# Designing a nanobody against a TACK group aspartyl protease

The surface this nanobody covered, on an aspartyl protease from the TACK group of archaea, consisted of a short, acidic helix and the strands and loops around it, which carried both charged and nonpolar side chains.

Target sequence (possibly one domain of the protein): MGYVRVKGFVGSPEKVRVEEVDFLVDMGAYYTVLPPELTEDLAIRPMARAELLTADKRKVEAYLSYAYIKIGERDGILPVAIMEAPEPCSV

Starting nanobody (VHH): QVQLVQSGGGLVQAGGSLRLSCAASVRNPIIGTMGWYRQAPGKQRELVADIRRRGRTNYADSGKGRFTISRDNAKNTVYLQMNRLKPEDTAVYYCHARLLTIDGEDAWGQGTQVTVSS

Structure prediction before any mutation:
């Protein structure tokens, strides 16, 4: 398998709201993806629209933003895609 | 263009029940928090209840314990079950949805009259 599950944190860039989540870490993923229900709760606002390419070469519409992400000892403000997904996915 | 289409409402005796429904016309843009507001004549529009996509609910004190909000994300539909209605619940009830767009737009339903008689 090319992916694992790890606990981490996701929040707004200002860290006003931060939530512990189980990330799916997918070594084959092109984007860090956050589902809209999570970003709504964390006040992570859409900042731009984009057309993204999935691994099977289909084009999907998404919103782009920035989020605070911490996995293990590493943290930072990272670009993210907001789109329908069953769970958060980190690259 | 998002339209919210409401159904339900009407006249009911005190102590009775009504169920309000509200469906969004399209799935795009993504619909976030949905809820219900009400406005009695001469008063400001006030929150009754809202519900997030993950199902967390928030109730105003006026209806807490009597009203239940629920949603069906597959149908983009929100419901308000109103039990043990009182004359004070008489108002126009408006469906509301938060659109998860860059501008943070809101959508409103057309309103439905709820009248509770003694």
């Amino acid at each position: 398998m090319g992916y694992v599950r790890v606990k981490g944190f996701v929040g707004s860039p200002e860290k006003v709201r931060v939530e512990e989540v189980d990330f799916l870490v997918d070594m084959g993923a092109y984007y860090t993806v956050l589902p809209p229900e999570l970003t709504e709760d964390l006040a992570i606002r859409p900042m731009a629209r984009a057309e993204l390419l999935t691994a099977d070469k289909r084009k999907v519409e998404a919103y782009l933003s920035y989020a605070y992400i911490k996995i293990g000892e590493r943290d930072g403000i990272l670009p993210v895609a907001i789109m329908e997904a069953p769970e958060p996915c980190s690259v | 263009q998002v339209q919210l289409v409401q159904s339900g409402g009407g006249l009911v005796q005190a102590g009775g029940s009504l169920r309000l429904s509200c469906a969004a016309s399209v799935r795009n843009p993504i619909i976030g928090t949905m809820g219900w507001y009400r406005q009695a004549p001469g008063k400001q529009r006030e929150l009754v209840a809202d519900i997030r996509r993950r199902g967390r609910t928030n109730y105003a004190d006026s209806g807490k314990g009597r009203f239940t909000i629920s949603r069906d994300n597959a149908k983009n539909t929100v419901y308000l079950q109103m039990n043990r209605l009182k004359p004070e619940d008489t108002a126009v009830y408006y469906c509301h949805a938060r659109l998860l767009t860059i501008d943070g737009e809101d959508a409103w339903g057309q309103g439905t009259q709820v009248t509770v008689s003694s």

All structures and binding effects described here were computed by a structure prediction model, and none was measured at the bench. Each variant was built from, and compared with, the best design up to that point, called the baseline. Numbering is sequential along each chain and follows no antibody scheme.

## 1. G32A+R52I+R54L

This variant ranked worse than the starting design. It added a methyl group in CDR1 and replaced two CDR2 arginines with hydrophobic residues. Losing positive charge may have been unhelpful against an acidic surface, but neither design was placed reliably on the target, so no contacts could support that idea.

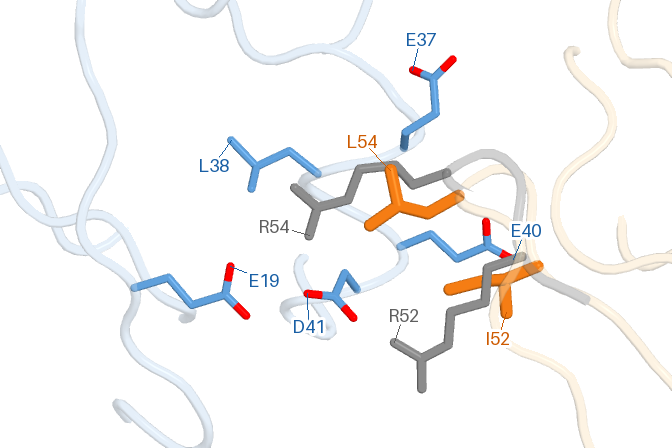
R54L and R52I are shown with old side chains in gray, new ones in orange, and target residues, including Glu19, Glu40 and Asp41, in blue. Each close-up shows one of several predicted models, with close polar atoms joined by dashes; a bond that most other predictions lack is treated as absent in the text.

## 2. P29V+R53F+T101G

Changing one residue in each CDR this way was predicted to be deleterious. The binding mode remained unresolved. Removing proline and adding glycine can loosen loops, and R53F removed a charge, but these effects could not be separated.

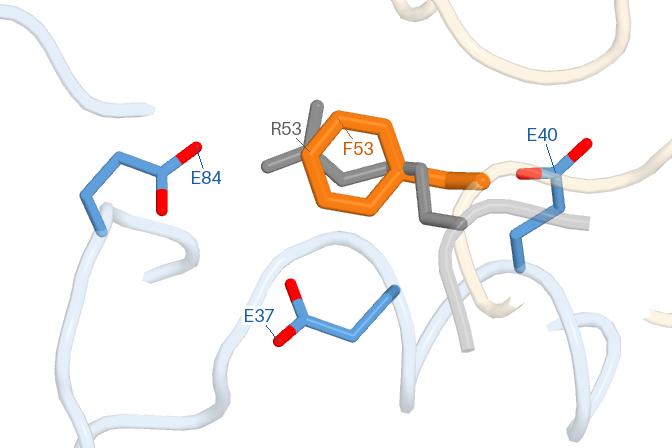
R53F is shown with target Glu37, Glu40 and Glu84.

## 3. G32I+R54P+I102Y

These mutations also ranked worse than the start. They added bulk to CDR1 and CDR3 and traded a CDR2 arginine for a rigid proline. Without a dependable model of the complex, the cause stayed open.

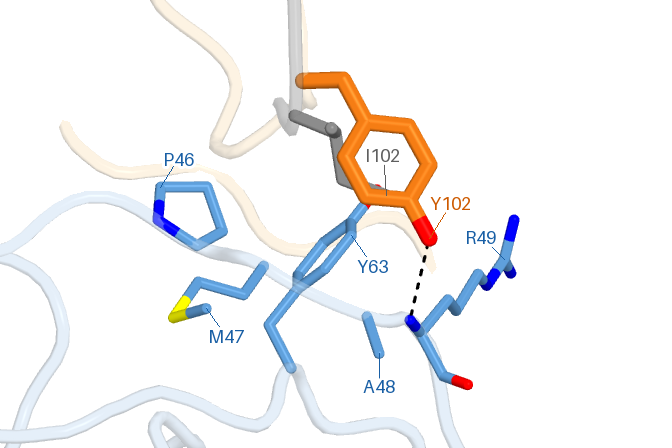
I102Y is shown with target Met47, Ala48 and Tyr63.

## 4. R52K

R52K was predicted to be neutral, and the starting design remained the baseline. Lysine preserved the positive charge in CDR2, and the nanobody's placement was still uncertain.

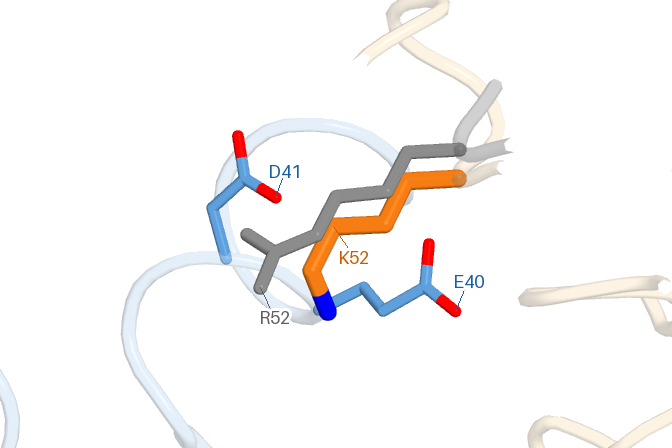
R52K is shown with target Glu40 and Asp41.

## 5. G32Y

With G32Y, predicted affinity was higher, and this variant became the baseline. The nanobody now had a well-defined position, with Tyr32 of CDR1 resting against target Pro36 and Glu40 and hydrogen bonding to target Thr39. Glycine had no side chain to offer, so the tyrosine plausibly gave the loop a foothold on the helix.

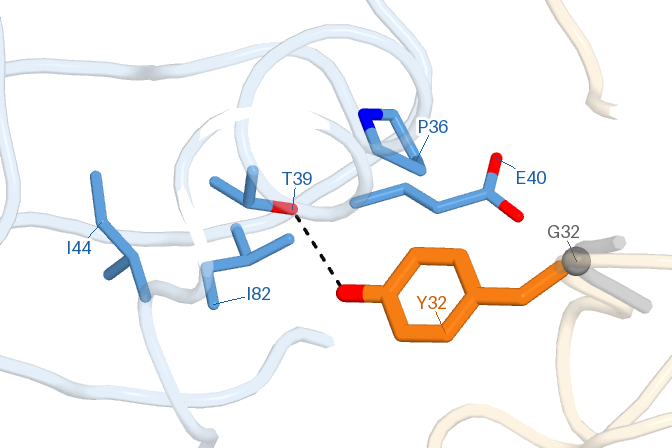
G32Y is shown with target Pro36, Thr39 and Glu40.

## 6. T101L

T101L ranked far worse. In the baseline, Thr101 of CDR3 only grazed target Pro46 and Tyr63, yet with leucine the complex could no longer be modelled reliably. A larger, nonpolar side chain may have crowded this spot or reshaped the loop. Light contact did not make the position free to change.

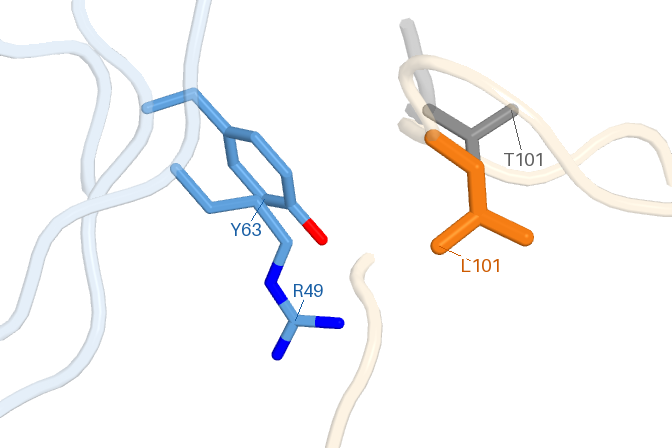
T101L is shown with target Arg49 and Tyr63.

## 7. Y32L+T101S+I102V

This combination was predicted to be beneficial and was carried forward. Binder Leu32 still lay against target Pro36 and Glu40, though without the hydrogen bond to Thr39. In CDR3, Ser101 kept the faint contact with target Pro46 and Tyr63, and Val102 sat against target Met47, Ala48 and Tyr63, as isoleucine had.

Elsewhere, binder Leu100 gained packing with target Pro36 and Ile82, while binder Arg53 lost its contact with target Pro36 and its backbone hydrogen bond to Glu40. All three new side chains were smaller, which together may have let CDR3 settle onto the nonpolar patch.

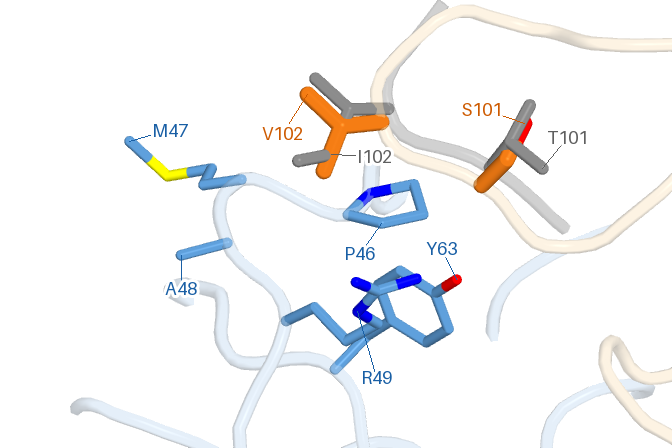
I102V and T101S are shown with target Pro46, Met47, Ala48 and Tyr63.

## 8. L32R+R53H+V102D

Predicted affinity was far lower for this variant, which lost its defined binding mode. In the baseline, binder Arg53 formed salt bridges with target Glu37 and Glu84, which a mostly uncharged histidine would struggle to replace. Binder Leu32 and Val102 both served as packing residues and both became charged. Any of these changes could have done the damage.

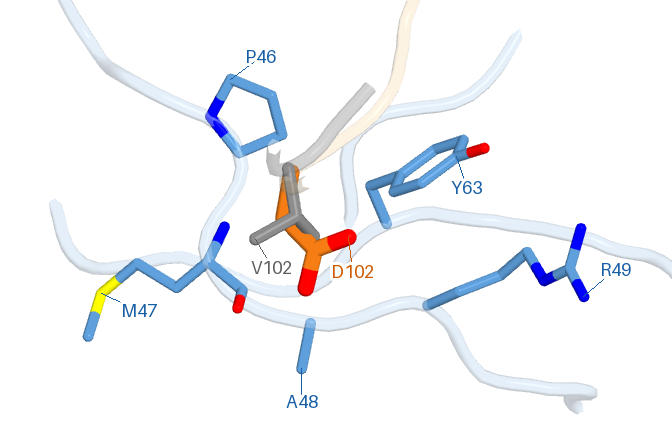
V102D is shown with target Met47, Ala48, Arg49 and Tyr63.

## 9. T33V+R52G+E105D

This set ranked better and became the baseline. Binder Val33 replaced threonine's hydrogen bonds to target Glu40 with packing against the same residue. Removing binder Arg52 gave up contact with target Glu40 and a salt bridge to Asp41, but also took a positive charge away from target Arg17. Binder position 105 had no lasting contact before or after.

Other binder arginines moved in: Arg98 formed a salt bridge with target Glu40, and Arg56 leaned on target Asp41, although it now sat near Arg17 itself. The gain may have come from this wider rearrangement around the helix.

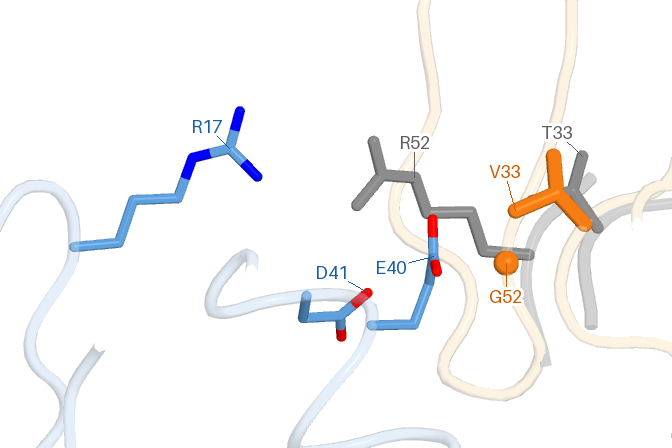
R52G and T33V are shown with target Arg17, Glu40 and Asp41.

## 10. P29R

P29R was predicted to be beneficial and was kept. Neither residue at this CDR1 position made persistent contact with the target, so the contacts did not explain the gain. Long-range attraction to the acidic surface and a less constrained loop were both possibilities.

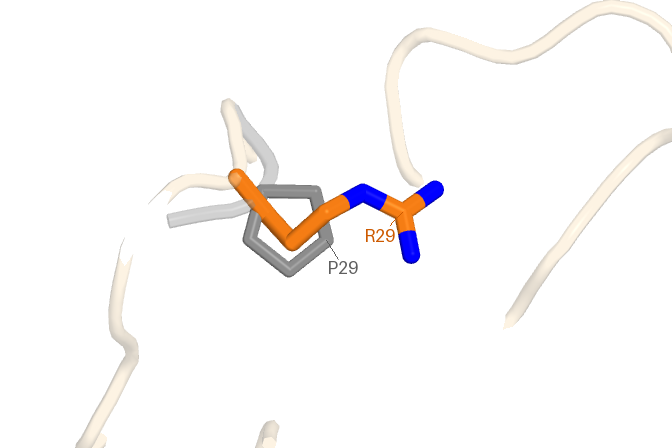
P29R is shown with no target residue near enough to draw.

## 11. L32H

The L32H variant ranked far worse. Histidine met target Pro36 and Glu40 just as leucine had, so the contacts offered no clear reason. Ring size alone was an unconvincing explanation, since the larger tyrosine had improved on glycine here, albeit in an earlier background.

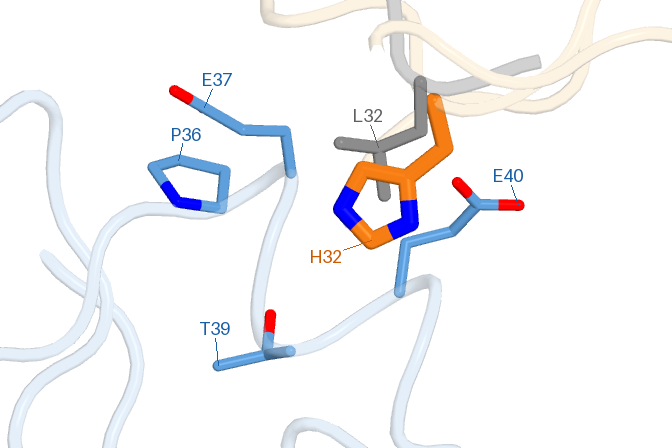
L32H is shown with target Pro36, Glu37, Thr39 and Glu40.

## 12. N28G

N28G left predicted affinity about the same and was not adopted. Asn28 of CDR1 only brushed target Glu61, and glycine lost that contact, which suggested that it contributed little.

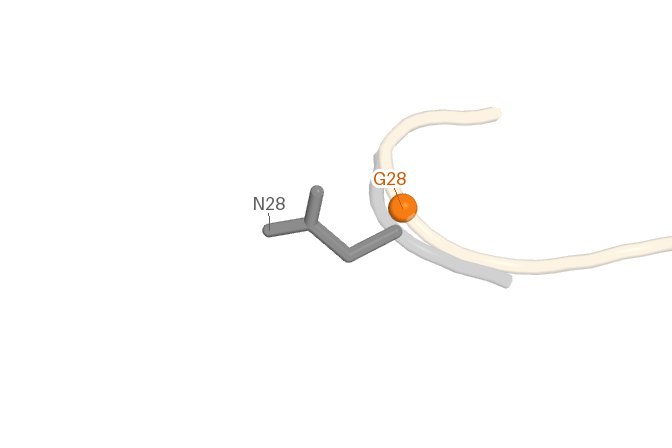
N28G is shown without target residues, as none lay close enough.

## 13. R56H+S101T+V102R

Together, these mutations were predicted to be strongly deleterious, and the nanobody's placement became uncertain. R56H replaced the side chain resting on target Asp41, and S101T restored a threonine that earlier baselines had tolerated. V102R put a long, charged residue where valine had fitted against target Met47, Ala48 and Tyr63. As in variant 8, charge at binder position 102 was a reasonable suspect, but it was never tested alone.

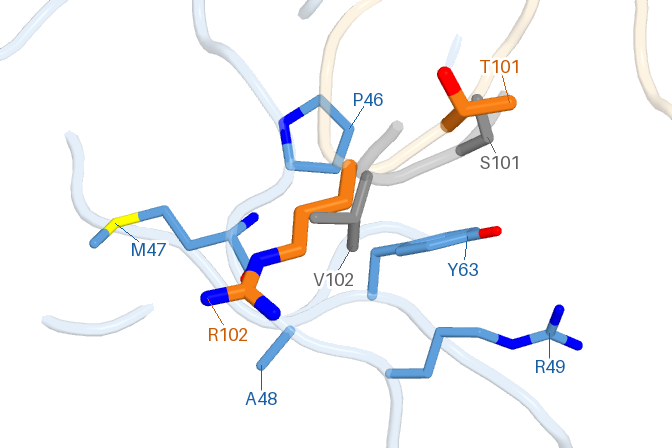
V102R and S101T are shown with target Pro46, Met47, Arg49 and Tyr63.

## 14. N28G+L32Q+N58D+D106T

Predicted affinity was higher, and all four mutations entered the baseline. Binder Gln32 retained the packing against target Pro36 and Glu40 and added a hydrogen bond to the backbone of Pro36. Glutamine can do both because it carries an amide on a flexible, nonpolar stem.

Binder Gly28, Asp58 and Thr106 made no stable target contacts, and N28G alone had been neutral. L32Q was therefore the likeliest contributor, though this variant did not isolate it.

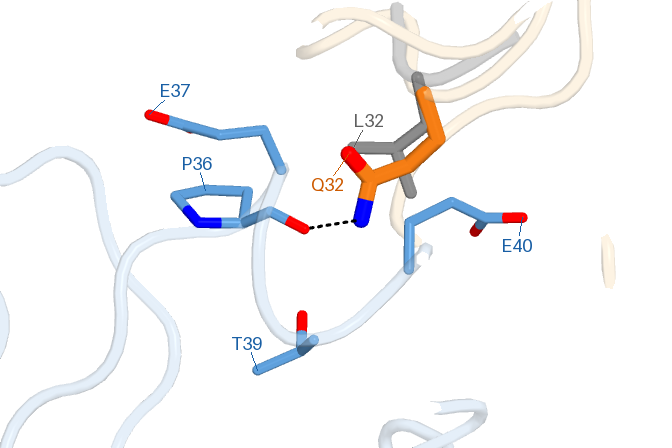
L32Q is shown with target Pro36, Glu37, Thr39 and Glu40.

## 15. R54D

The charge reversal R54D ranked far worse. Arg54 of CDR2 had formed salt bridges with target Glu19 and Asp41 while lying along Glu37, Leu38 and Asp41. Aspartate kept only the packing with target Glu37 and brought a negative charge close to Asp41. Binder Arg56 gained a salt bridge to that target aspartate, but it did not make up the loss. This was the clearest sign that the acidic patch favored a long, positive side chain.

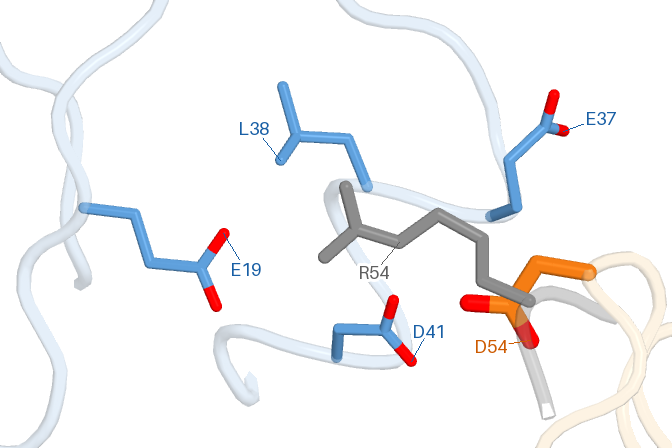
R54D is shown with target Glu19, Glu37, Leu38 and Asp41.

## 16. I30T+Q32L+T106E

This variant had lower predicted affinity and was set aside. Binder Ile30 had nestled against target Pro36 and Glu84, whereas threonine scarcely reached Glu84. Returning to leucine at binder position 32 removed the hydrogen bond to the target backbone, and position 106 still made no lasting contact. The thinner CDR1 contacts probably explained the drop, though each mutation's share was unknown.

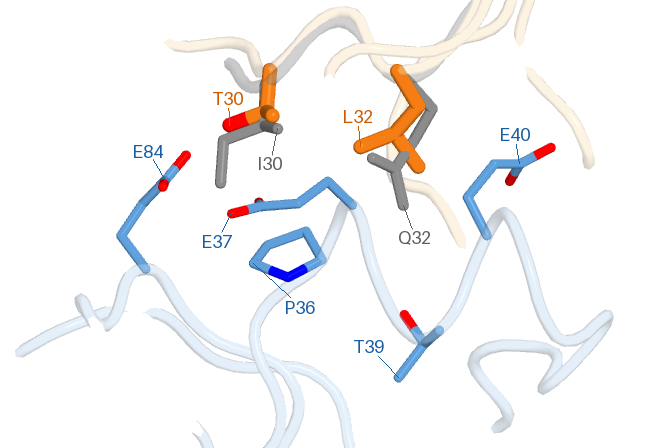
Q32L and I30T are shown with target Pro36, Glu40 and Glu84.

## The resulting design

Variant 14 was the best overall and ranked far better than the start, with a confidently predicted interface. Relative to the start, it carried N28G+P29R+G32Q+T33V+R52G+N58D+T101S+I102V+E105D+D106T.

Final sequence: QVQLVQSGGGLVQAGGSLRLSCAASVRGRIIQVMGWYRQAPGKQRELVADIGRRGRTDYADSGKGRFTISRDNAKNTVYLQMNRLKPEDTAVYYCHARLLSVDGDTAWGQGTQVTVSS

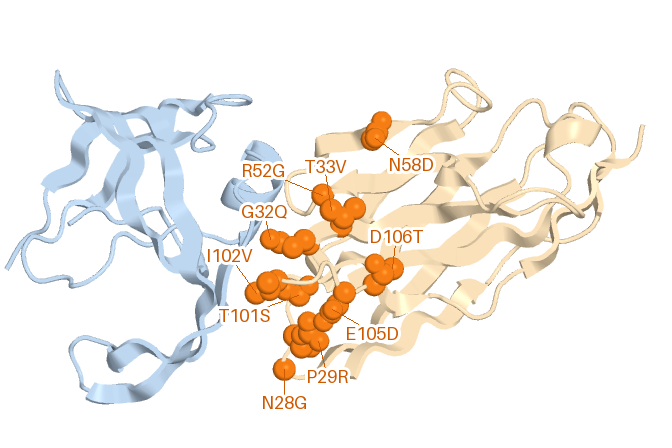
The final complex is shown with the target in pale blue, the binder in pale orange, and side chains that differ from the start as orange spheres.

## What this target wants from a binder

The predictions favored well-placed arginines facing the target's acids: binder Arg53 with Glu37 and Glu84, Arg54 with Glu19 and Asp41, and Arg98 with Glu40. Binder Arg52, close to target Arg17, was dispensable in the combination tried.

Around target Pro36 and Glu40, they favored packing from binder Ile30, Gln32 and Val33, with glutamine also hydrogen bonding to the backbone. In CDR3 they favored aliphatic residues, with Leu100 against target Pro36, Pro46, Tyr63 and Ile82, and Val102 against target Met47, Ala48 and Tyr63. A small serine or threonine suited the position between them.

The clearest binder residues to avoid, each predicted to be strongly deleterious alone, were aspartate at 54, histidine at 32 and leucine at 101. Charge at 102, loss of Arg53 and threonine at 30 also looked unfavorable, but were seen only alongside other mutations.